# Fitting a nanobody to a surface of PI4KG6

A binder that covers charged groups and exposed backbone must compensate for the water it displaces, while nonpolar side chains call for a close steric fit. This site on phosphatidylinositol 4-kinase gamma 6 (PI4KG6) from Arabidopsis thaliana poses both problems, since its loops and helices mix charged and hydrophobic residues.

Target sequence: GVEPIPVNGGLGGAYYFRDEKGQSVAIVKPTDEEPFAPNNPKGFVGKALGQPGLKPSVRVGETGFREVAAYLLDYDHFANVPPTALVKITHSVFNVNDGMDGNKSREKKKLVSSKIASFQKFVPHDFDASDHGTSSFPVASVHRIGILDIRILNTDRHGGNLLVKKLDDGGVGRFGQVELIPIDHGLCLPETLEDPYFEWIHWPQASIPFSEEELDYIQSLDPVKDCEMLRRELPMIREACLRVLVLCTVFLKEAAVFGLCLAEIGEMMTREFRAGEEEPSELEMLCIEAKRLTTEQDVLSP

Starting nanobody (VHH): EVQLVESGGGLVQPGGSLTLSCAASGFTVSEDWLAWYRQAPGKKRELVAGIYSGGSTVYMDSVKGRFTISRDNAKNSVYLQMNSLRAEDTAVYYCAAGYSWTSFYEEGFDYWGQGTLVTVSS

Structure prediction before any mutation:
């Protein structure tokens, strides 16, 4: 078949897989080619799998299951995350750096390279949100993506991670309508509360109250069932990641019932700089206080 | 009822080998992250090796190439193969298991064994 093409962007290894016509059908990201991973093809090496990576709370080798988790959590394709799976895939195009296994398998490396990787459906698109004015984006699309970003505490939701596809509705649709496709969820579900990055906080759509449909969706979310599903489908996922998911989902549900809009919720989750220092978010302060109250009530084991 | 029990420690000469075993009872380790820690006299406990539920491993720098961690989910066990042992490897070795939010940080493991002593001495 048609040879995969290495992707030039980003800090890790990624590959477009193509059909017989040369059209991209999937993006594949091997877990051992992430930034700082042993087989990173772009020179960002130096750590073992499982060590703190680009973000201290997201370990090297673990962004692939986060990509899959974001897709699995996107029930009913509400946020429009492209289909994603964690696969074992063999291909000679994958990168192998010298010295990682002590030389005994160099001839094997040239012939067979089997890796665990995220495999995501390629979505044809016209540009990303960093190249497009954002005020015309559909309110519902921004809300749905933001709801997911809050649940998974996305630390990397910038315009480059939102693909924009112009809609052609046979000439009967409204001019200028676009479809948003969120991608690159590898830096979600950190092991602790961290400062998220939600570019949409500043977008006018985020200040509009949630619709009834959106509120119904939020209230139907069940973080216990989310965790059960993720443990079953992604058994490598750390419990710390699941606790962050539970915390953020509970917060979203309570904030939405209280009447907060997407922007207000995002602001409560975001840290601020004061006097040159980063201060905990309002959500983090609530968690600190809740831990204090719980610890005062708990009896420590002798 | 819930236990991790280490075995395989003992006295060995420099350059020798030992295999440590850790058997779990009262819970299943198949979805857990498993690790070996060690504590030398007068020192803090330190991570020696870890293995994720998916099979990926991590090692402290001083043991890379000499030690191998492995898991056997059917036997509910984790192993540490220690080769080319050195005097500085002398320590009490502890097995740890968990899928808590701080895997491979000492505070994140839910279950710990009592330890097995490894002495490397001529």
């Amino acid at each position: 078949g048609v040879e995969p093409i290495p992707v030039n962007g980003g800090l890790g290894g990624a590959y477009y897989f193509r059909d017989e016509k040369g059209q991209s059908v999937a993006i594949v990201k091997p877990t051992d080619e992430e930034p700082f991973a042993p087989n990173n093809p772009k020179g960002f090496v130096g750590k073992a799998l499982g060590q703190p990576g680009l973000k201290p709370s997201v370990r090297v080798g673990e962004t692939g299951f986060r990509e899959v988790a974001a897709y699995l959590l996107d029930y009913d394709h509400f946020a429009n995350v492209p289909p994603t799976a964690l696969v074992k895939i063999t291909h000679s195009v994958f990168n192998v750096n010298d010295g990682m296994d002590g030389n005994k398998s160099r001839e094997k490396k040239k012939l067979v390279s089997s890796k665990i990787a995220s495999f995501q459906k390629f979505v044809p698109h016209d540009f990303d949100a960093s190249d497009h004015g954002t005020s015309s984006f559909p309110v519902a699309s921004v809300h749905r993506i933001g709801i997911l970003d809050i649940r998974i505490l996305n630390t990397d939701r910038h315009g480059g991670n939102l693909l924009v596809k112009k809609l052609d509705d046979g000439g009967v649709g409204r001019f200028g309508q676009v479809e948003l496709i969120p991608i690159d969820h590898g830096l979600c579900l950190p092991e602790t509360l961290e400062d998220p990055y939600f570019e949409w906080i500043h977008w006018p759509q985020a200040s509009i109250p949630f619709s009834e449909e959106e509120l119904d969706y939020i209230q139907s979310l069940d973080p216990v069932k989310d965790c059960e599903m993720l443990r079953r489908e992604l058994p490598m996922i750390r419990e710390a990641c699941l606790r962050v998911l539970v915390l953020c989902t509970v917060f979203l549900k309570e904030a939405a019932v209280f009447g907060l809009c997407l922007a207000e919720i995002g602001e409560m989750m975001t840290r601020e700089f004061r006097a040159g220092e980063e201060e905990p978010s309002e959500l983090e302060m609530l968690c600190i206080e809740a831990k204090r109250l719980t610890t005062e009530q708990d009896v420590l084991s002798p | 009822e819930v236990q991790l029990v280490e075995s395989g420690g003992g006295l060995v000469q420099p350059g020798g080998s030992l295999t440590l075993s850790c058997a779990a009872s009262g819970f299943t380790v198949s979805e857990d992250w498993l690790a070996w820690y060690r504590q030398a006299p007068g020192k803090k406990r330190e991570l020696v090796a870890g293995i994720y539920s998916g099979g990926s491993t991590v090692y402290m720098d001083s043991v890379k190439g000499r030690f191998t961690i492995s898991r056997d989910n059917a036997k509910n066990s984790v192993y540490l193969q220690m080769n080319s042992l050195r005097a500085e490897d002398t320590a009490v070795y502890y097995c740890a298991a968990g899928y808590s939010w701080t895997s491979f940080y000492e505070e994140g493991f839910d279950y710990w064994g009592q330890g097995t002593l490894v002495t490397v001495s001529s």

Every structure and binding effect described here is predicted by computation, not measured. Residues are numbered sequentially along each chain, without an antibody numbering scheme, and CDR1, CDR2 and CDR3 are the nanobody's recognition loops. Each mutant is built from and compared with the baseline, the best design so far.

## 1. Trp33Tyr and Ser53Trp

These swaps shrink an aromatic side chain in CDR1 and add a bulky one in CDR2. The starting design has no reliable placement on the target, so neither old residue has assignable contacts.

The mutant is equally poor by the score, and the start remains the baseline. Its placement is also uncertain, leaving no contacts to interpret.

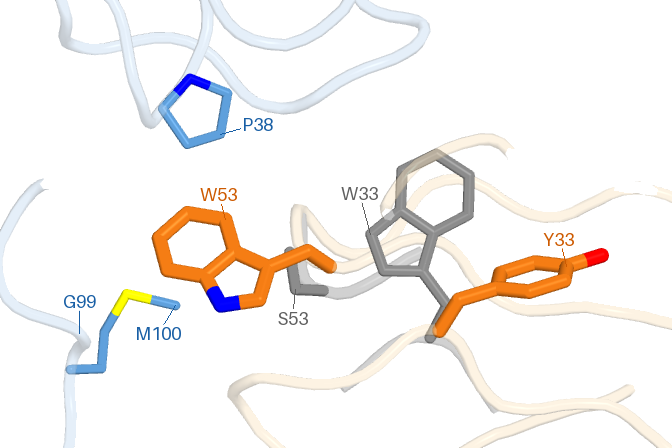
Trp33Tyr and Ser53Trp near target Pro38, Gly99 and Met100, with the old binder laid onto the new pose, old side chains gray, new ones orange and target residues blue. In every panel, a dashed line is a polar contact in that particular model; only those that persist from model to model count as bonds in the text.

## 2. Trp33Tyr and Phe104Leu

The same CDR1 swap now accompanies an aromatic-to-aliphatic change in CDR3. Again, the old residues have no defined partners.

Predicted affinity increases greatly, and both swaps enter the baseline. Tyr33 hydrogen-bonds to the backbone of target Met236 and rests against target Arg238, whereas Leu104 makes no lasting contact. Tyrosine plausibly suits this loop by offering both a hydroxyl and a flat ring. It was not sufficient alongside Trp53, however, and neither swap can take sole credit.

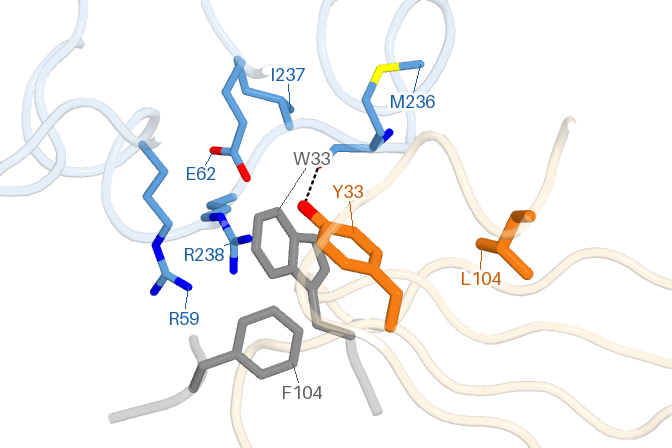
Trp33Tyr and Phe104Leu with target Arg59, Glu62, Met236, Ile237 and Arg238.

## 3. Gly98Pro and Thr102Asp

Both swaps lie in CDR3, where Gly98 has no steady partner and Thr102 lies against target Thr31 and Ile116.

The pair is predicted to destabilize the complex severely and is discarded. No dependable binding geometry remains. Proline may restrict the loop's backbone, or aspartate may bring a charge against nonpolar Ile116.

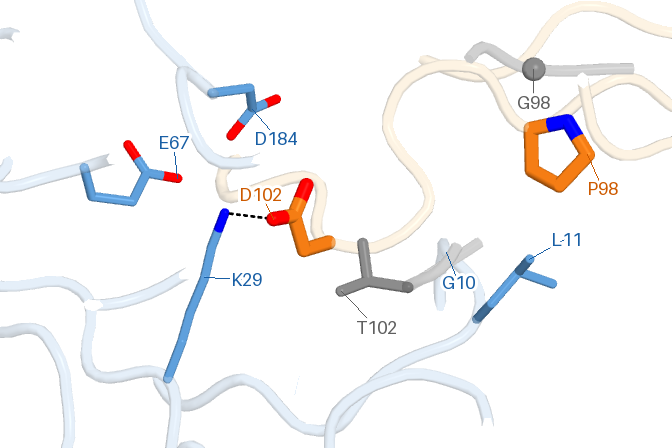
Gly98Pro and Thr102Asp near target Leu11, Lys29 and Glu67, with the old binder overlaid on the new pose.

## 4. Glu31Asp, Asp32Asn and Glu106Tyr

In CDR1, the backbone of Glu31 hydrogen-bonds to target Arg238, and Asp32 forms salt bridges with target Arg59 and Arg238. In CDR3, Glu106 leans on target Ile116.

This mutant is expected to be a stronger binder and becomes the baseline. Asp31 keeps the backbone bond, while Asn32 only grazes the arginines. Tyr106 spreads over target Leu111, Lys115 and Ile116 and hydrogen-bonds to the Ile116 backbone. Elsewhere, binder Ser53 gains bonds to the backbone of target Met236 and Ile237, and Tyr33 adds packing against that methionine, although Trp101 leaves target Leu86. The broader packing and new backbone bonds may outweigh the lost salt bridges, but no single swap is isolated.

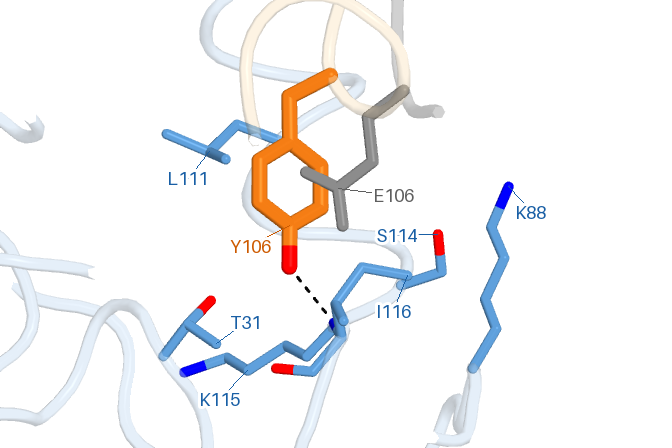
Glu106Tyr with target Thr31, Leu111, Lys115 and Ile116.

## 5. Thr28Glu, Leu104Phe, Glu107Gly and Gly108Ser

One swap falls in CDR1 and three in CDR3. Of the old residues, only binder Glu107 engages the target, through a salt bridge to its Lys110.

Predicted affinity is essentially unchanged, and the baseline stands. None of the new residues holds a contact. The salt bridge, the Ser53 bonds and Tyr33's packing against target Met236 disappear. Gains may offset these losses, as binder Trp101 regains target Leu86 and Tyr106 reaches target Thr31 and Leu49.

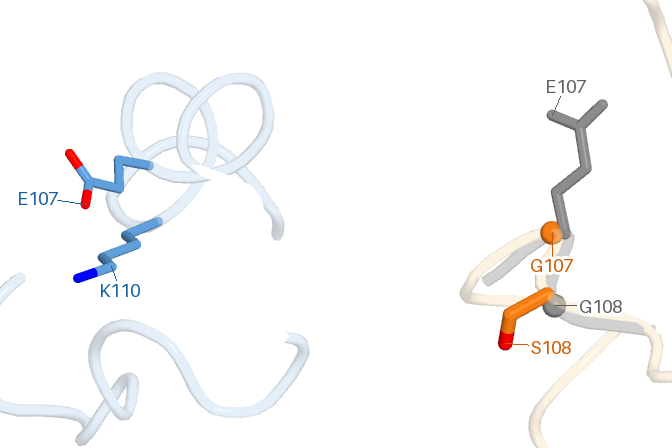
Binder swaps Glu107Gly and Gly108Ser with the target's Glu107 and Lys110.

## 6. Met60Ala, Leu104Phe and Gly108Ser

Met60 belongs to the framework and the other two to CDR3. None touches the target consistently.

By the score the mutant is about level with the baseline, which is retained. The new residues likewise lack partners. Binder Trp101 picks up target Leu86, and Thr102 and Tyr106 meet target Thr31, but the Ser53 bonds and the Glu107 salt bridge are lost, in an apparently even exchange.

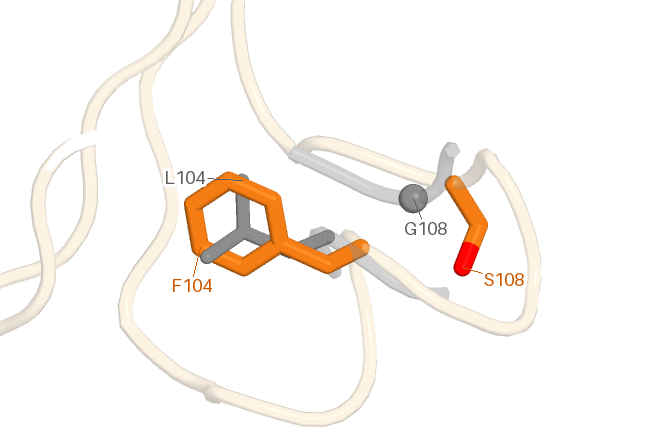
Gly108Ser and Leu104Phe, with no target residue close enough to draw.

## 7. Ser56Glu, Met60Ala and Leu104Phe

Ser56 in CDR2 sits against target Pro235, while Met60 and Leu104 have no regular contacts.

A far weaker binder is expected, and the swaps are dropped. The nanobody no longer has a credible placement. Because the other two swaps are tolerated in mutant 6, suspicion falls on Glu56, whose long, charged side chain may fit poorly against the proline ring.

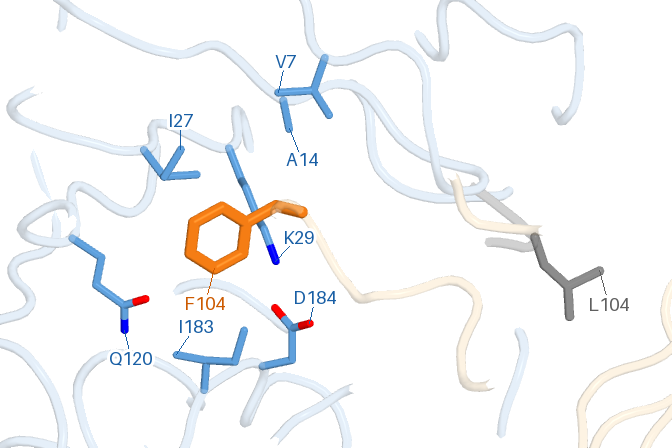
Leu104Phe near target Val7, Ile27 and Ile183, with the old binder superimposed on the new pose.

## 8. Tyr33Glu

Tyr33 in CDR1 bonds to the backbone of target Met236 and lies against both that residue and target Arg238.

Predicted affinity decreases sharply, so tyrosine stays. This swap alone leaves the binding geometry unresolved. Although glutamate might seem a natural partner for arginine, a carboxylate cannot donate a hydrogen bond to a backbone carbonyl or replace a ring's packing surface. Those roles probably matter more here than opposite charge.

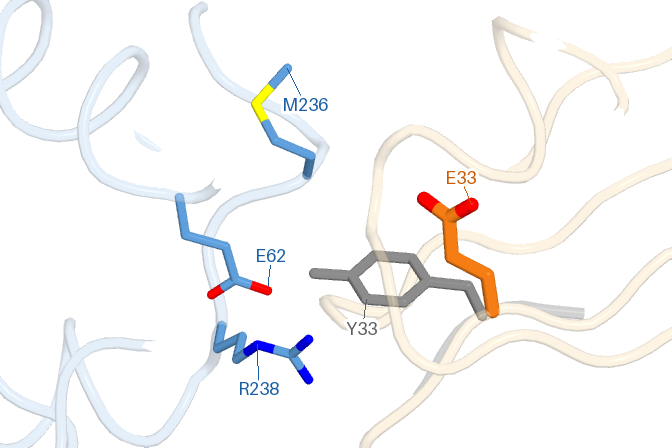
Tyr33Glu with target Glu62, Met236 and Arg238.

## 9. Thr28Glu and Met60Ala

Neither Thr28 in CDR1 nor Met60 in the framework maintains contact with the target.

The mutant is slightly superior by the score, and both swaps are carried forward. Glu28 and Ala60 also lack partners, and binder Glu107 loses its salt bridge to target Lys110. The contacts do not explain this small gain.

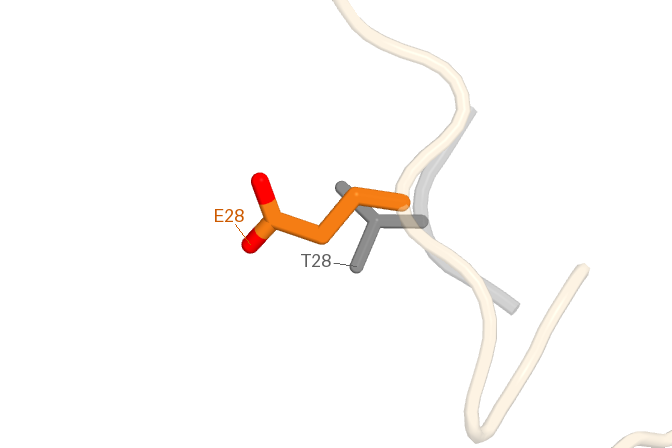
Thr28Glu, with no target residue within drawing range.

## 10. Glu28Thr, Asp31Glu and Leu104Phe

All three swaps restore starting residues. Glu28 and Leu104 have no steady partners, while Asp31 now lies against target Arg238 and Glu239 and bonds to the backbone of target Glu239 and Ala240.

The complex is predicted to be about as stable as before, so the baseline holds. Glu31 keeps these contacts and adds packing against target Ala240, a salt bridge to target Arg243 and a bond from its own backbone to target Arg59. Binder Tyr106 bonds to target Thr31, but Tyr33 loses its packing against target Arg238. Additional contacts need not raise predicted affinity, perhaps because exposed polar groups are already well satisfied by water.

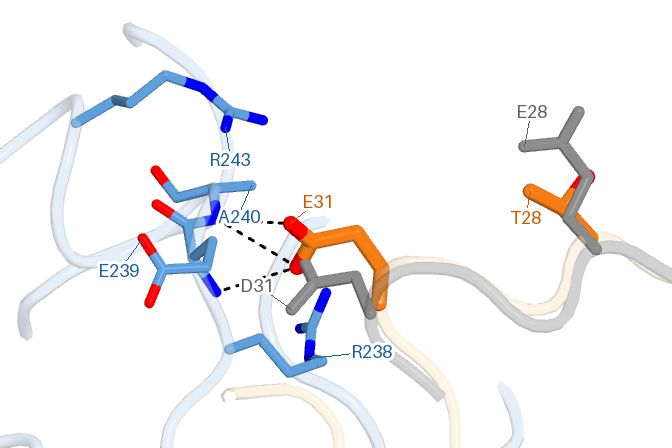
Asp31Glu and Glu28Thr with target Arg238, Glu239, Ala240 and Arg243.

## 11. Glu28Thr, Ser103Thr and Leu104Phe

Two of those reversions accompany an added methyl group at CDR3 position 103. None of the old residues has a persistent target contact.

This combination is inferior by the score and is set aside. The new residues find no partners either. Binder Asp31 gains a salt bridge to target Arg238 and Tyr106 reaches target Thr31 and Leu49, while Ser53 loses its bond to target Met236. Branched threonine may alter the shape of CDR3, though the contacts give no clear cause.

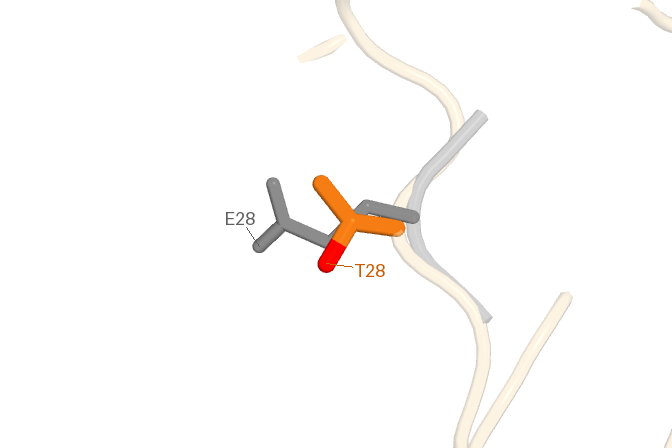
Glu28Thr, with no target residue near enough to show.

## 12. Val58Arg, Ala97Val and Leu104Phe

Val58 in CDR2 and Ala97 and Leu104 in CDR3 each give way to a larger residue. None regularly meets the target.

Predicted affinity decreases, and the baseline is kept. The replacements make no steady contacts, yet the interface shifts. Binder Ser100 and Trp101 gain target Glu62, and the Tyr105 backbone bonds to target Lys108. Meanwhile, Asp31 loses its packing against target Arg238 and its bond to target Glu239, and Ser53 loses its bond to target Met236. The added bulk may reposition the loops indirectly.

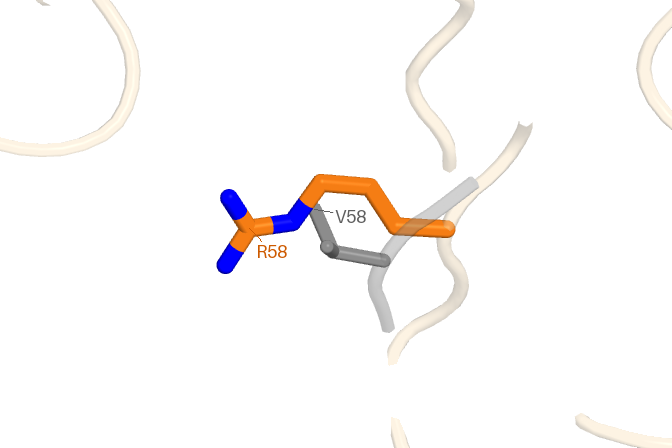
Val58Arg, with no target residue close enough to appear.

## 13. Ser100Leu and Trp101Thr

In CDR3, Ser100 touches target Leu49. Trp101 nestles among target Thr31, Phe65, Ile116 and Met236 and hydrogen-bonds to the backbone of target Gly61.

The swaps are predicted to destabilize the complex greatly and are not adopted. No trustworthy placement survives. Threonine is probably too small to replace the indole, although crowding by Leu100 could contribute.

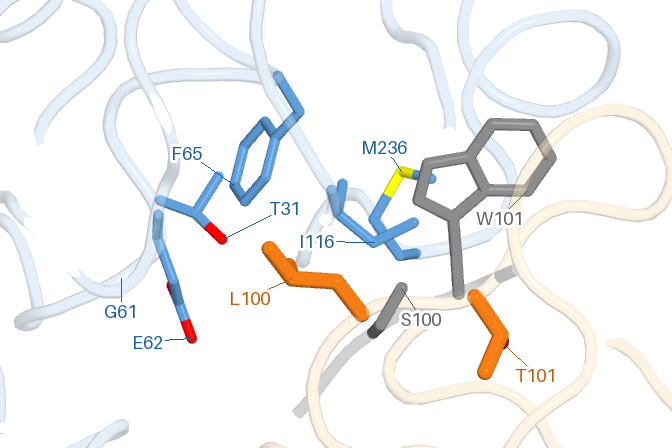
Ser100Leu and Trp101Thr with target Thr31, Gly61, Phe65, Ile116 and Met236, the old binder laid onto the new pose.

## 14. Glu28Thr, Ser103Ala and Leu104Phe

This mutant repeats mutant 11 with alanine at position 103. The three old residues have no lasting target contacts.

It is expected to bind about as well as the baseline, which stays. The new residues remain unpartnered, while binder Tyr106 adds target Thr31 and Leu49. Since the two mutants differ only at position 103, threonine appears to be the liability in mutant 11, possibly through its branching.

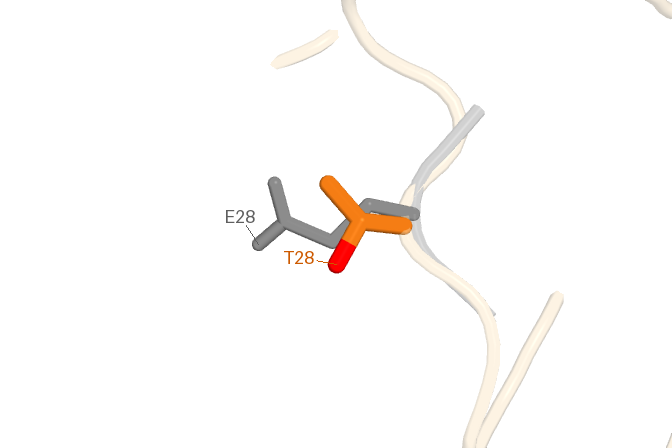
Glu28Thr, with no target residue in range to be drawn.

## What this target wants from a binder

The best design is mutant 9, far superior to the start by the score, with an interface modelled at moderate confidence. It carries Thr28Glu, Glu31Asp, Asp32Asn, Trp33Tyr, Met60Ala, Phe104Leu and Glu106Tyr.

Final sequence: EVQLVESGGGLVQPGGSLTLSCAASGFEVSDNYLAWYRQAPGKKRELVAGIYSGGSTVYADSVKGRFTISRDNAKNSVYLQMNSLRAEDTAVYYCAAGYSWTSLYYEGFDYWGQGTLVTVSS

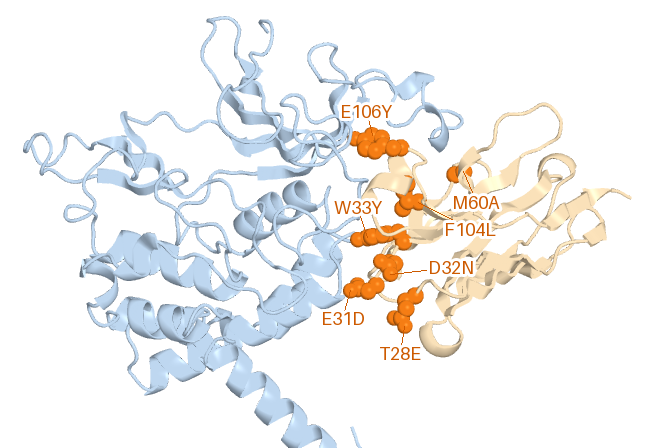
The whole final complex, with the target pale blue, the binder pale orange and side chains that differ from the start as orange spheres.

The predictions favor aromatic side chains that combine packing with a hydrogen bond to the target's backbone. Binder Tyr33 does this at target Met236, Trp101 at target Gly61 beside a largely hydrophobic cluster, and Tyr106 at target Ile116. Only position 33 is tested by a lone swap.

Around these rings, the favored design uses compact polar residues. Binder Asp31 and Ser53 bond to the target backbone between Met236 and Ala240, with glutamate also tolerated at position 31, and Asn32 bonds to target Arg59. Binder Tyr52, Tyr99 and Tyr105 extend the packing over target Pro235, Arg59 and Ile116, respectively. Position 104 accepts leucine or phenylalanine in several mutants, and additional salt bridges bring no consistent predicted benefit.

The predictions disfavor glutamate at binder position 33 and probably at 56, and they prefer serine or alanine to threonine at 103. They also argue against Pro98 with Asp102, Leu100 with Thr101, and Arg58 with Val97, although the individual effects within those combinations remain unresolved.